Side-chain replacements in a minibinder against DltE

A methionine at the very start of the target chain opens a strand that lies amid helices rich in phenylalanine. The target is the putative oxidoreductase DltE from Bacteroidota, possibly a single domain of it, and the binder is a 74-residue miniprotein. Nothing here is measured by experiment: structures and binding effects alike are computational predictions.

Target sequence: MINVTSGLAFVPYTKVPVYSATKAFFHSFTLSLQYLLQSKNIEVIEIIPPALNTDLGGKGLHDAAPPVSDFIQAIFNQLQAGKTELTFSFSEVLVKANPEELKSAFQRLNPS

Starting binder sequence: MKYYLTIPGYFIELEREELLREALAVVVEAMNNGDSDEETAKKLKKILNEKGFSITSSFKEQDAAIFKIADEQQ

The two are predicted to dock like this:
């Protein structure tokens, strides 16, 4: 079972608060499923795409999304390595971030 | 081997790894474009329905499908 969440599960984008909350919900739900379904021999894998686009990174920036082919290759390499939390680019930074780093990432994503 | 790809509110059963790669590419491109999960699911439905697959389209149905699969593994 492969659940696709988002970096927005970790750092919400306040211009899309319901979407961000939905991803946070799905991340939390995925963690519960990984625990509950492990005893039934069902592996639950979370894919956490970077949530960057031109609207989230601000218009006129060169915040190009990573090439889709690079993302897919990285995901399948991690699947083959037996990982259950699959990240790419900025989402790898977010899942490793401590609470202070997440607060800093929130302010960067949601500038005043 | 069957693959189960999920996004919030949607559950997709896929029969081949090739289809999983196509579906993931669609999801990531949709997210890069700022599409909602609903807009993403519409793009998935177009591609997968042309290939004869179906998508579950509610959180209630998604939960039911997940736990049905879990019970069938016992």
């Amino acid at each position: 079972m492969i659940n696709v969440t988002s970096g927005l599960a970790f750092v919400p984008y306040t211009k899309v608060p319901v979407y961000s909350a939905t991803k946070a919900f799905f991340h939390s739900f995925t963690l519960s499923l990984q625990y509950l379904l492990q005893s039934k021999n069902i592996e639950v894998i979370e894919i956490i795409p970077p949530a960057l686009n031109t609207d989230l990174g601000g218009k006129g920036l060169h915040d190009a999304a990573p090439p889709v082919s690079d993302f897919i290759q990285a995901i399948f390499n991690q699947l083959q390595a037996g990982k259950t939390e699959l990240t790419f680019s900025f989402s790898e930074v977010l899942v490793k971030a401590n609470p202070e780093e997440l607060k800093s990432a929130f302010q960067r994503l949601n500038p005043s | 081997m069957k693959y189960y790809l999920t996004i919030p509110g949607y559950f997709i059963e896929l029969e081949r790894e090739e289809l999983l790669r196509e579906a993931l590419a669609v999801v990531v491109e949709a997210m890069n474009n700022g599409d909602s999960d609903e807009e993403t699911a519409k793009k998935l439905k177009k591609i997968l329905n042309e290939k004869g697959f179906s998508i579950t389209s509610s959180f209630k149905e998604q939960d039911a499908a997940i736990f049905k699969i879990a019970d069938e593994q016992q």

The binder's first strand pairs with the target's through backbone hydrogen bonds to target Ile2 and Val4. Its first helix lies against target Phe71 and Phe76, and its third against target Phe25, Phe29 and Leu33. Each variant carries replacements in the binder and is compared with the parent sequence, the best design up to that point.

The replacement p.Leu20Val is predicted to make the binder hold the target about as well as before. In the first helix, Leu20 rests against target Ile2 and Phe76, which the shorter valine only grazes. Close packing here seems dispensable, and the parent sequence stays.

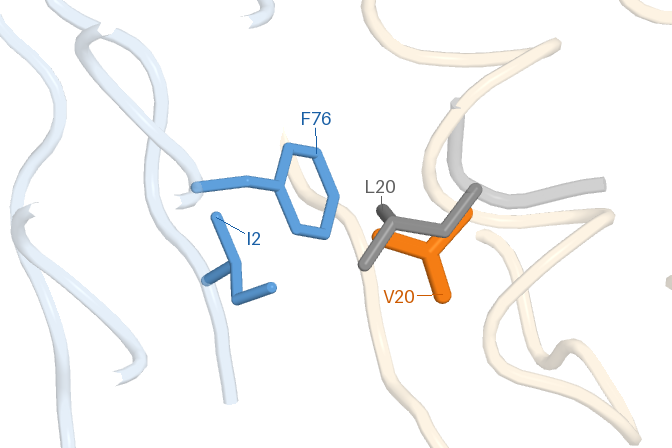
The p.Leu20Val replacement beside target Ile2 and Phe76, with the old side chain gray, the new one orange and target residues blue. Each close-up shows one of several predicted models, with close polar atoms joined by dashes; the description keeps to bonds found in a majority of the models.

What p.Met31Val produces is weaker predicted binding. Met31, further along that helix, reaches target Ser6 and Pro49, whereas the variant cannot be placed reliably on the target. A short, branched valine probably lacks methionine's flexible reach, so Met31 is retained.

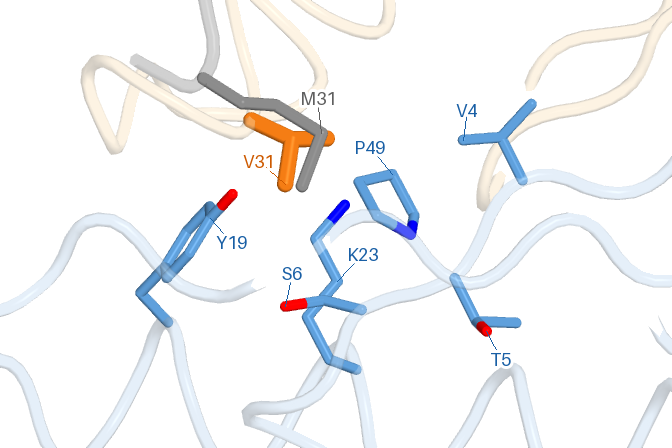
The p.Met31Val replacement among target Ser6, Tyr19, Lys23 and Pro49.

Together, p.Asp35Glu and p.Gln73Glu give essentially no change in predicted binding. Loop residue 35 skims target Tyr19 at either length, and residue 73 in the third helix meets target Ile42 whether neutral or charged. Neither replacement is kept.

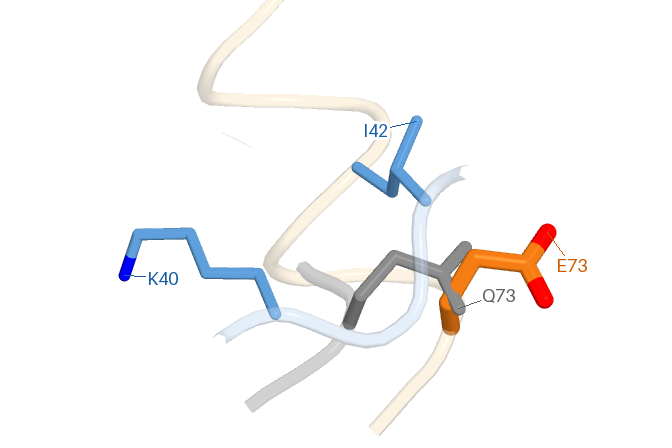
The p.Gln73Glu replacement near target Lys40 and Ile42.

The variant with p.Pro8Met and p.Asn32Gln performs worse than the parent sequence in the prediction. Pro8, in the loop after the first strand, nestles against target Thr22, Lys23 and Phe26, while Asn32 only brushes the target. The variant yields no dependable model of the complex. Losing the rigid proline is a plausible cause, but the replacements cannot be separated, and both are dropped.

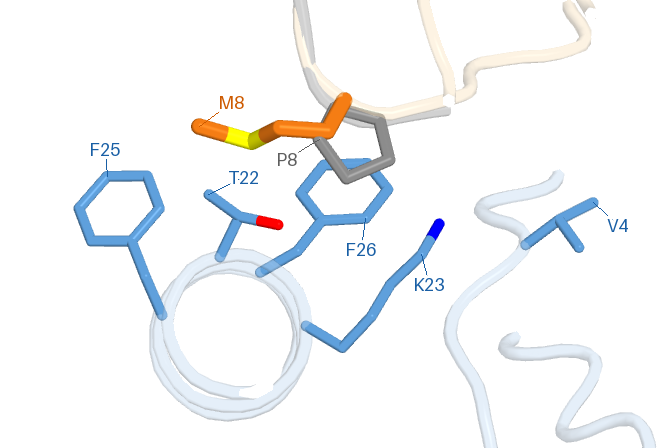
The p.Pro8Met replacement near target Thr22, Lys23, Phe25 and Phe26.

The replacement p.Thr6Val is predicted to be beneficial for binding. In the paired strand, Thr6 makes additional hydrogen bonds to target Asn3 and the backbone of target Ile2. Valine gives these up but preserves the pairing, and fits against target Ile2, Asn3 and Phe26. Since it exchanges a hydroxyl for a methyl of similar size, nonpolar contact seems worth more here. This variant becomes the parent sequence.

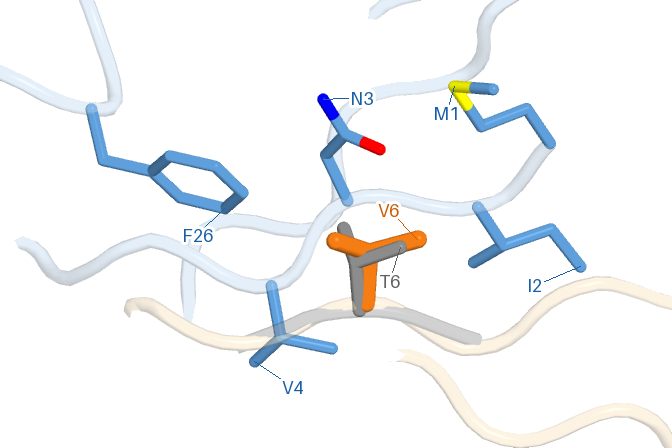
The p.Thr6Val replacement beside target Ile2, Asn3, Val4 and Phe26.

Introducing p.Ala25Lys and p.Gln74Asn leaves the binder's predicted affinity about the same. In the first helix, Ala25 touches target Ile72, and lysine extends to target Val68 as well. Terminal residue 74 has no lasting contact in either form. The added reach brings no evident benefit, and the parent sequence stands.

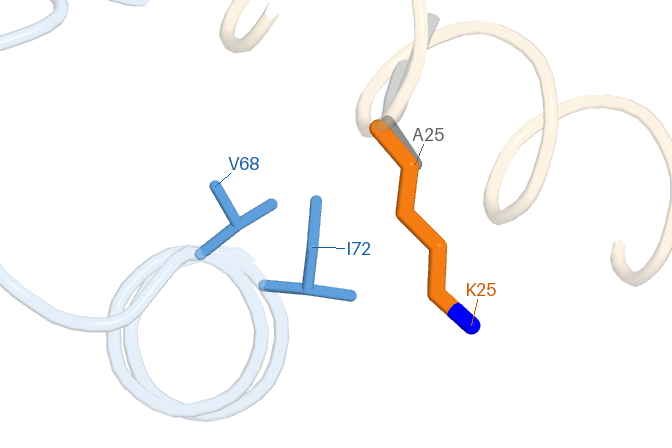
The p.Ala25Lys replacement beside target Val68 and Ile72.

What p.Phe11Ile and p.Ala25Ile produce is tighter predicted binding. Ile25 adds target Val68 to alanine's contact with Ile72, while residue 11, in the second strand, engages the target neither before nor after. Elsewhere, binder Tyr4 and Val6 settle against target Met1, and binder Leu24 shifts toward target Phe76. This variant cannot show which replacement is responsible, and both are carried forward.

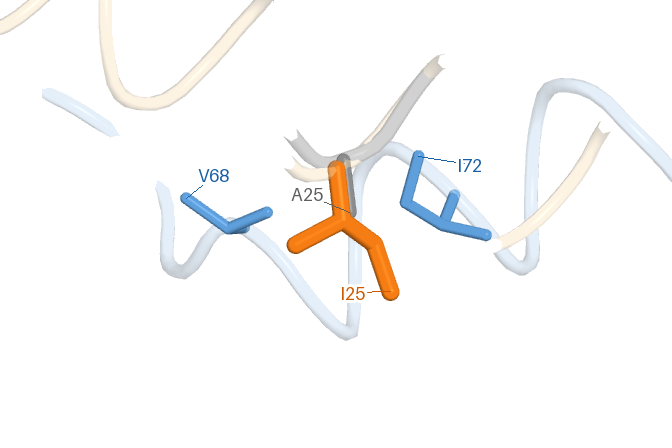
The p.Ala25Ile replacement beside target Val68 and Ile72.

With p.Asp63Leu, the prediction is a far better binder. Aspartate and leucine both lie against target Phe29 from the third helix, but leucine offers the ring a hydrocarbon surface and probably avoids the cost of burying a charge. Binder Phe59 also gains target Phe26 and Phe29, and binder Gln62 gains Phe29. Leu63 joins the parent sequence.

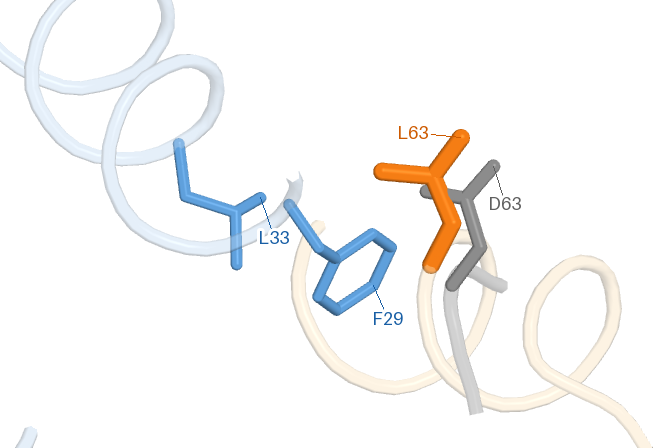
The p.Asp63Leu replacement near target Phe29 and Leu33.

The p.Phe59Ile variant is computed to perform far worse than the parent sequence. A turn away from Leu63, binder Phe59 spans target Thr22, Phe25, Phe26 and Phe29, of which isoleucine keeps only Phe25. Hydrophobicity alone appears insufficient where a broad ring can bridge several neighbors. Phe59 stays.

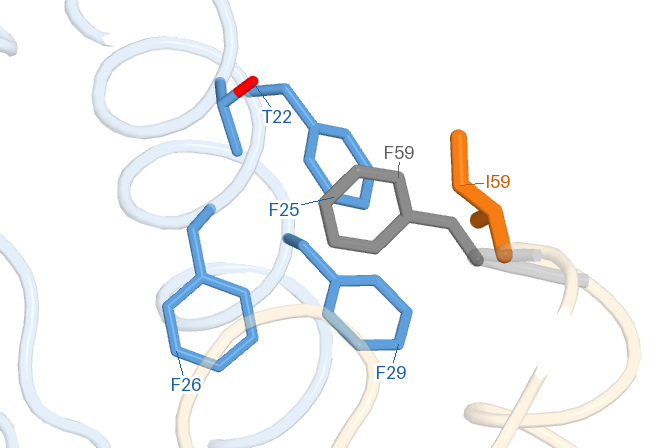
The p.Phe59Ile replacement among target Thr22, Phe25, Phe26 and Phe29.

The reversion p.Val6Thr is expected to be detrimental to binding. Threonine recovers its hydrogen bond to target Asn3 but loses valine's contact with target Phe26, and binder Phe59 slips from target Thr22 and Phe29. This agrees with the earlier preference for a nonpolar side chain, and Val6 remains.

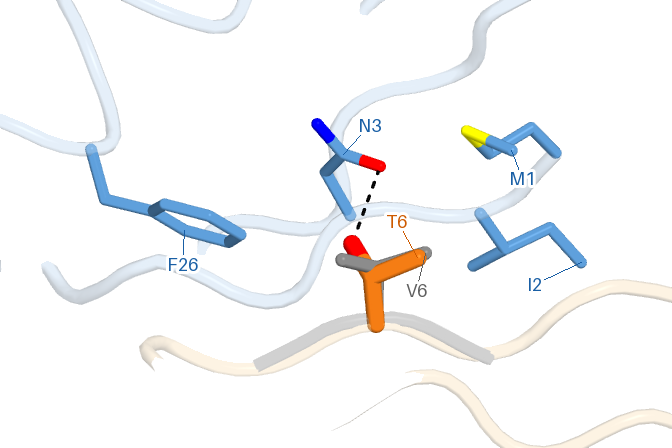
The p.Val6Thr replacement beside target Met1, Ile2, Asn3 and Phe26.

The replacement p.Ile69Gln makes the binder hold the target far more weakly in the model. Ile69, in the third helix, only grazes target Met1 and Ile42, and glutamine has no stable partner. Binder Tyr4, Phe59 and Gln62 also lose contacts, so isoleucine may support the binder's own packing. It is retained.

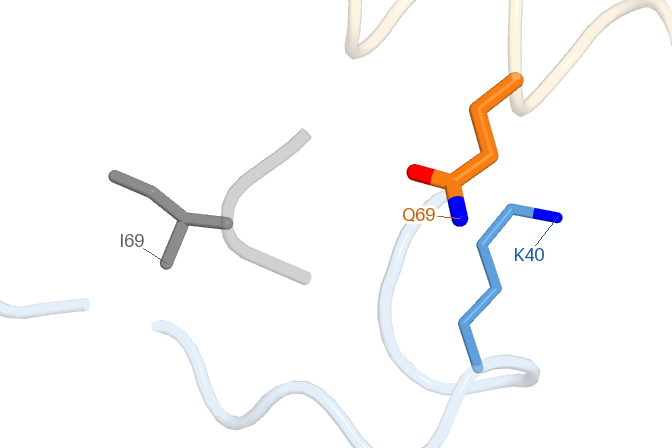
The p.Ile69Gln replacement near target Lys40, with the old binder laid onto the new pose.

What p.Leu5Tyr and p.Asn33His produce is much weaker predicted binding. In the paired strand, tyrosine adds target Val4 to leucine's contact with target Ile2, and His33 brushes target Asn53 where asparagine had no partner. However, binder Met31 loses target Ser6, and binder Phe59 loses target Thr22. The bulkier tyrosine may displace the binder, though histidine could contribute. Neither is adopted.

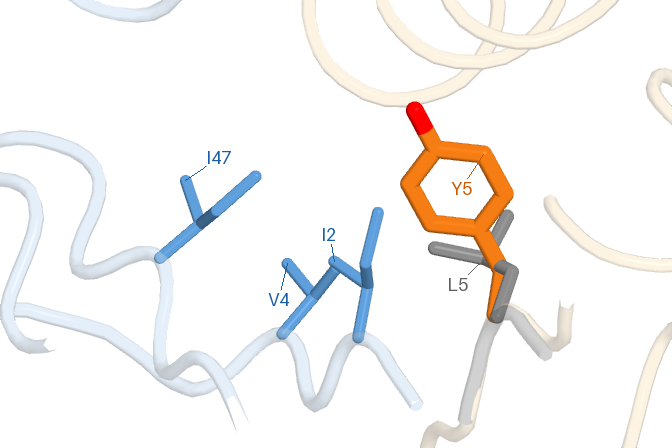
The p.Leu5Tyr replacement near target Ile2, Val4 and Ile47.

With p.Ile25Ala, there is little or no change in predicted binding. Isoleucine presses on target Ile72, whereas alanine only skims it and target Val68. Position 25 thus seems tolerant, hinting that the earlier gain owed more to Ile11, although direct contacts do not explain how. The parent sequence keeps Ile25.

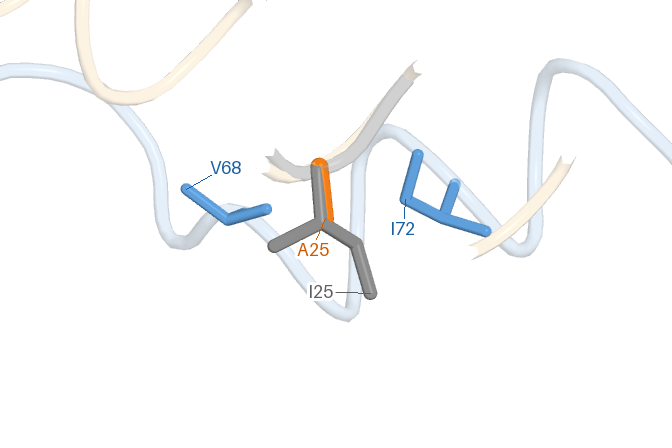
The p.Ile25Ala replacement beside target Val68 and Ile72.

The p.Ile7Val variant is modelled as performing far worse than the parent sequence. Ile7, in the paired strand, lightly touches target Val4 and Phe26, and valine actually sits more firmly on Val4. These local contacts do not explain the loss, although binder Arg21, Phe59 and Gln62 each give up a partner. Ile7 stays.

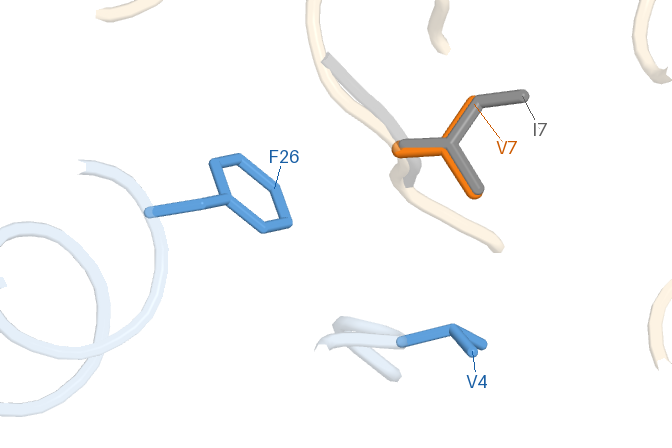
The p.Ile7Val replacement near target Val4 and Phe26.

The pair p.Arg21Tyr and p.Gly34Glu is predicted to be detrimental to binding. In the first helix, tyrosine covers target Ile72 and Phe76 as arginine does, while Glu34 grazes target Tyr13 where glycine had no contact. The loop may need glycine's flexibility, but the cause is unresolved. Both replacements are discarded.

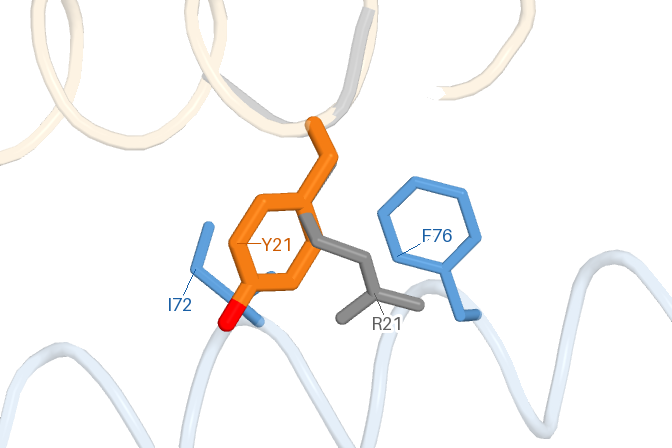
The p.Arg21Tyr replacement beside target Ile72 and Phe76.

The replacement p.Asp37Thr makes the binder's predicted hold on the target weaker. Asp37, in the second helix, forms a salt bridge with target Lys23, while the neutral threonine merely brushes target Tyr19. Losing the charge pair probably explains the decline, and Asp37 is kept.

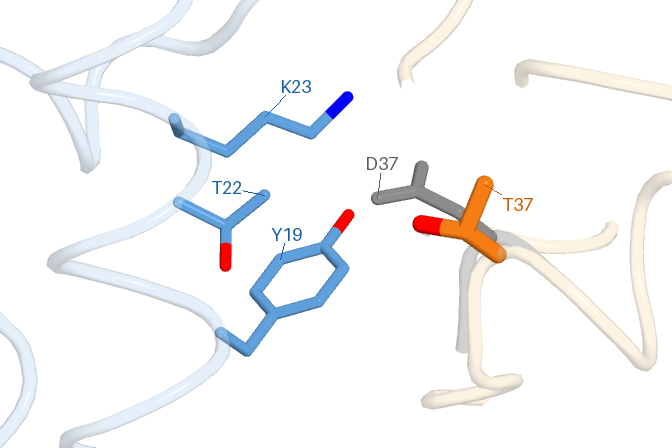
The p.Asp37Thr replacement near target Tyr19, Thr22 and Lys23.

The best design overall carries p.Thr6Val, p.Phe11Ile, p.Ala25Ile and p.Asp63Leu. It is predicted to bind far better than the starting design, with a confidently modelled interface.

Final binder sequence: MKYYLVIPGYIIELEREELLREALIVVVEAMNNGDSDEETAKKLKKILNEKGFSITSSFKEQLAAIFKIADEQQ

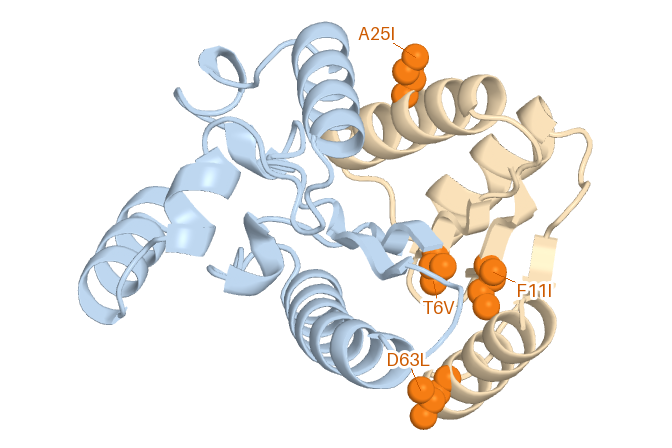
The whole final complex, with the target pale blue, the binder pale orange and the side chains that differ from the start as orange spheres.

For this target, the predictions favor a binder strand paired with target Ile2 and Val4, with nonpolar valine at binder position 6. Target Phe25, Phe26 and Phe29 are best served by an aromatic ring at binder position 59, with leucine at 63 against Phe29. The models also favor methionine at 31, reaching target Ser6 and Pro49, and an acidic side chain at 37 opposite target Lys23. Binder Ile7 and Ile69 are worth preserving despite their slight contacts, as, less certainly, are Leu5, Pro8 and Ile11, while positions 20 and 25 allow some latitude. The predictions discourage polar or charged side chains at 6, 63 and 69, and smaller ones at 7, 31 and 59.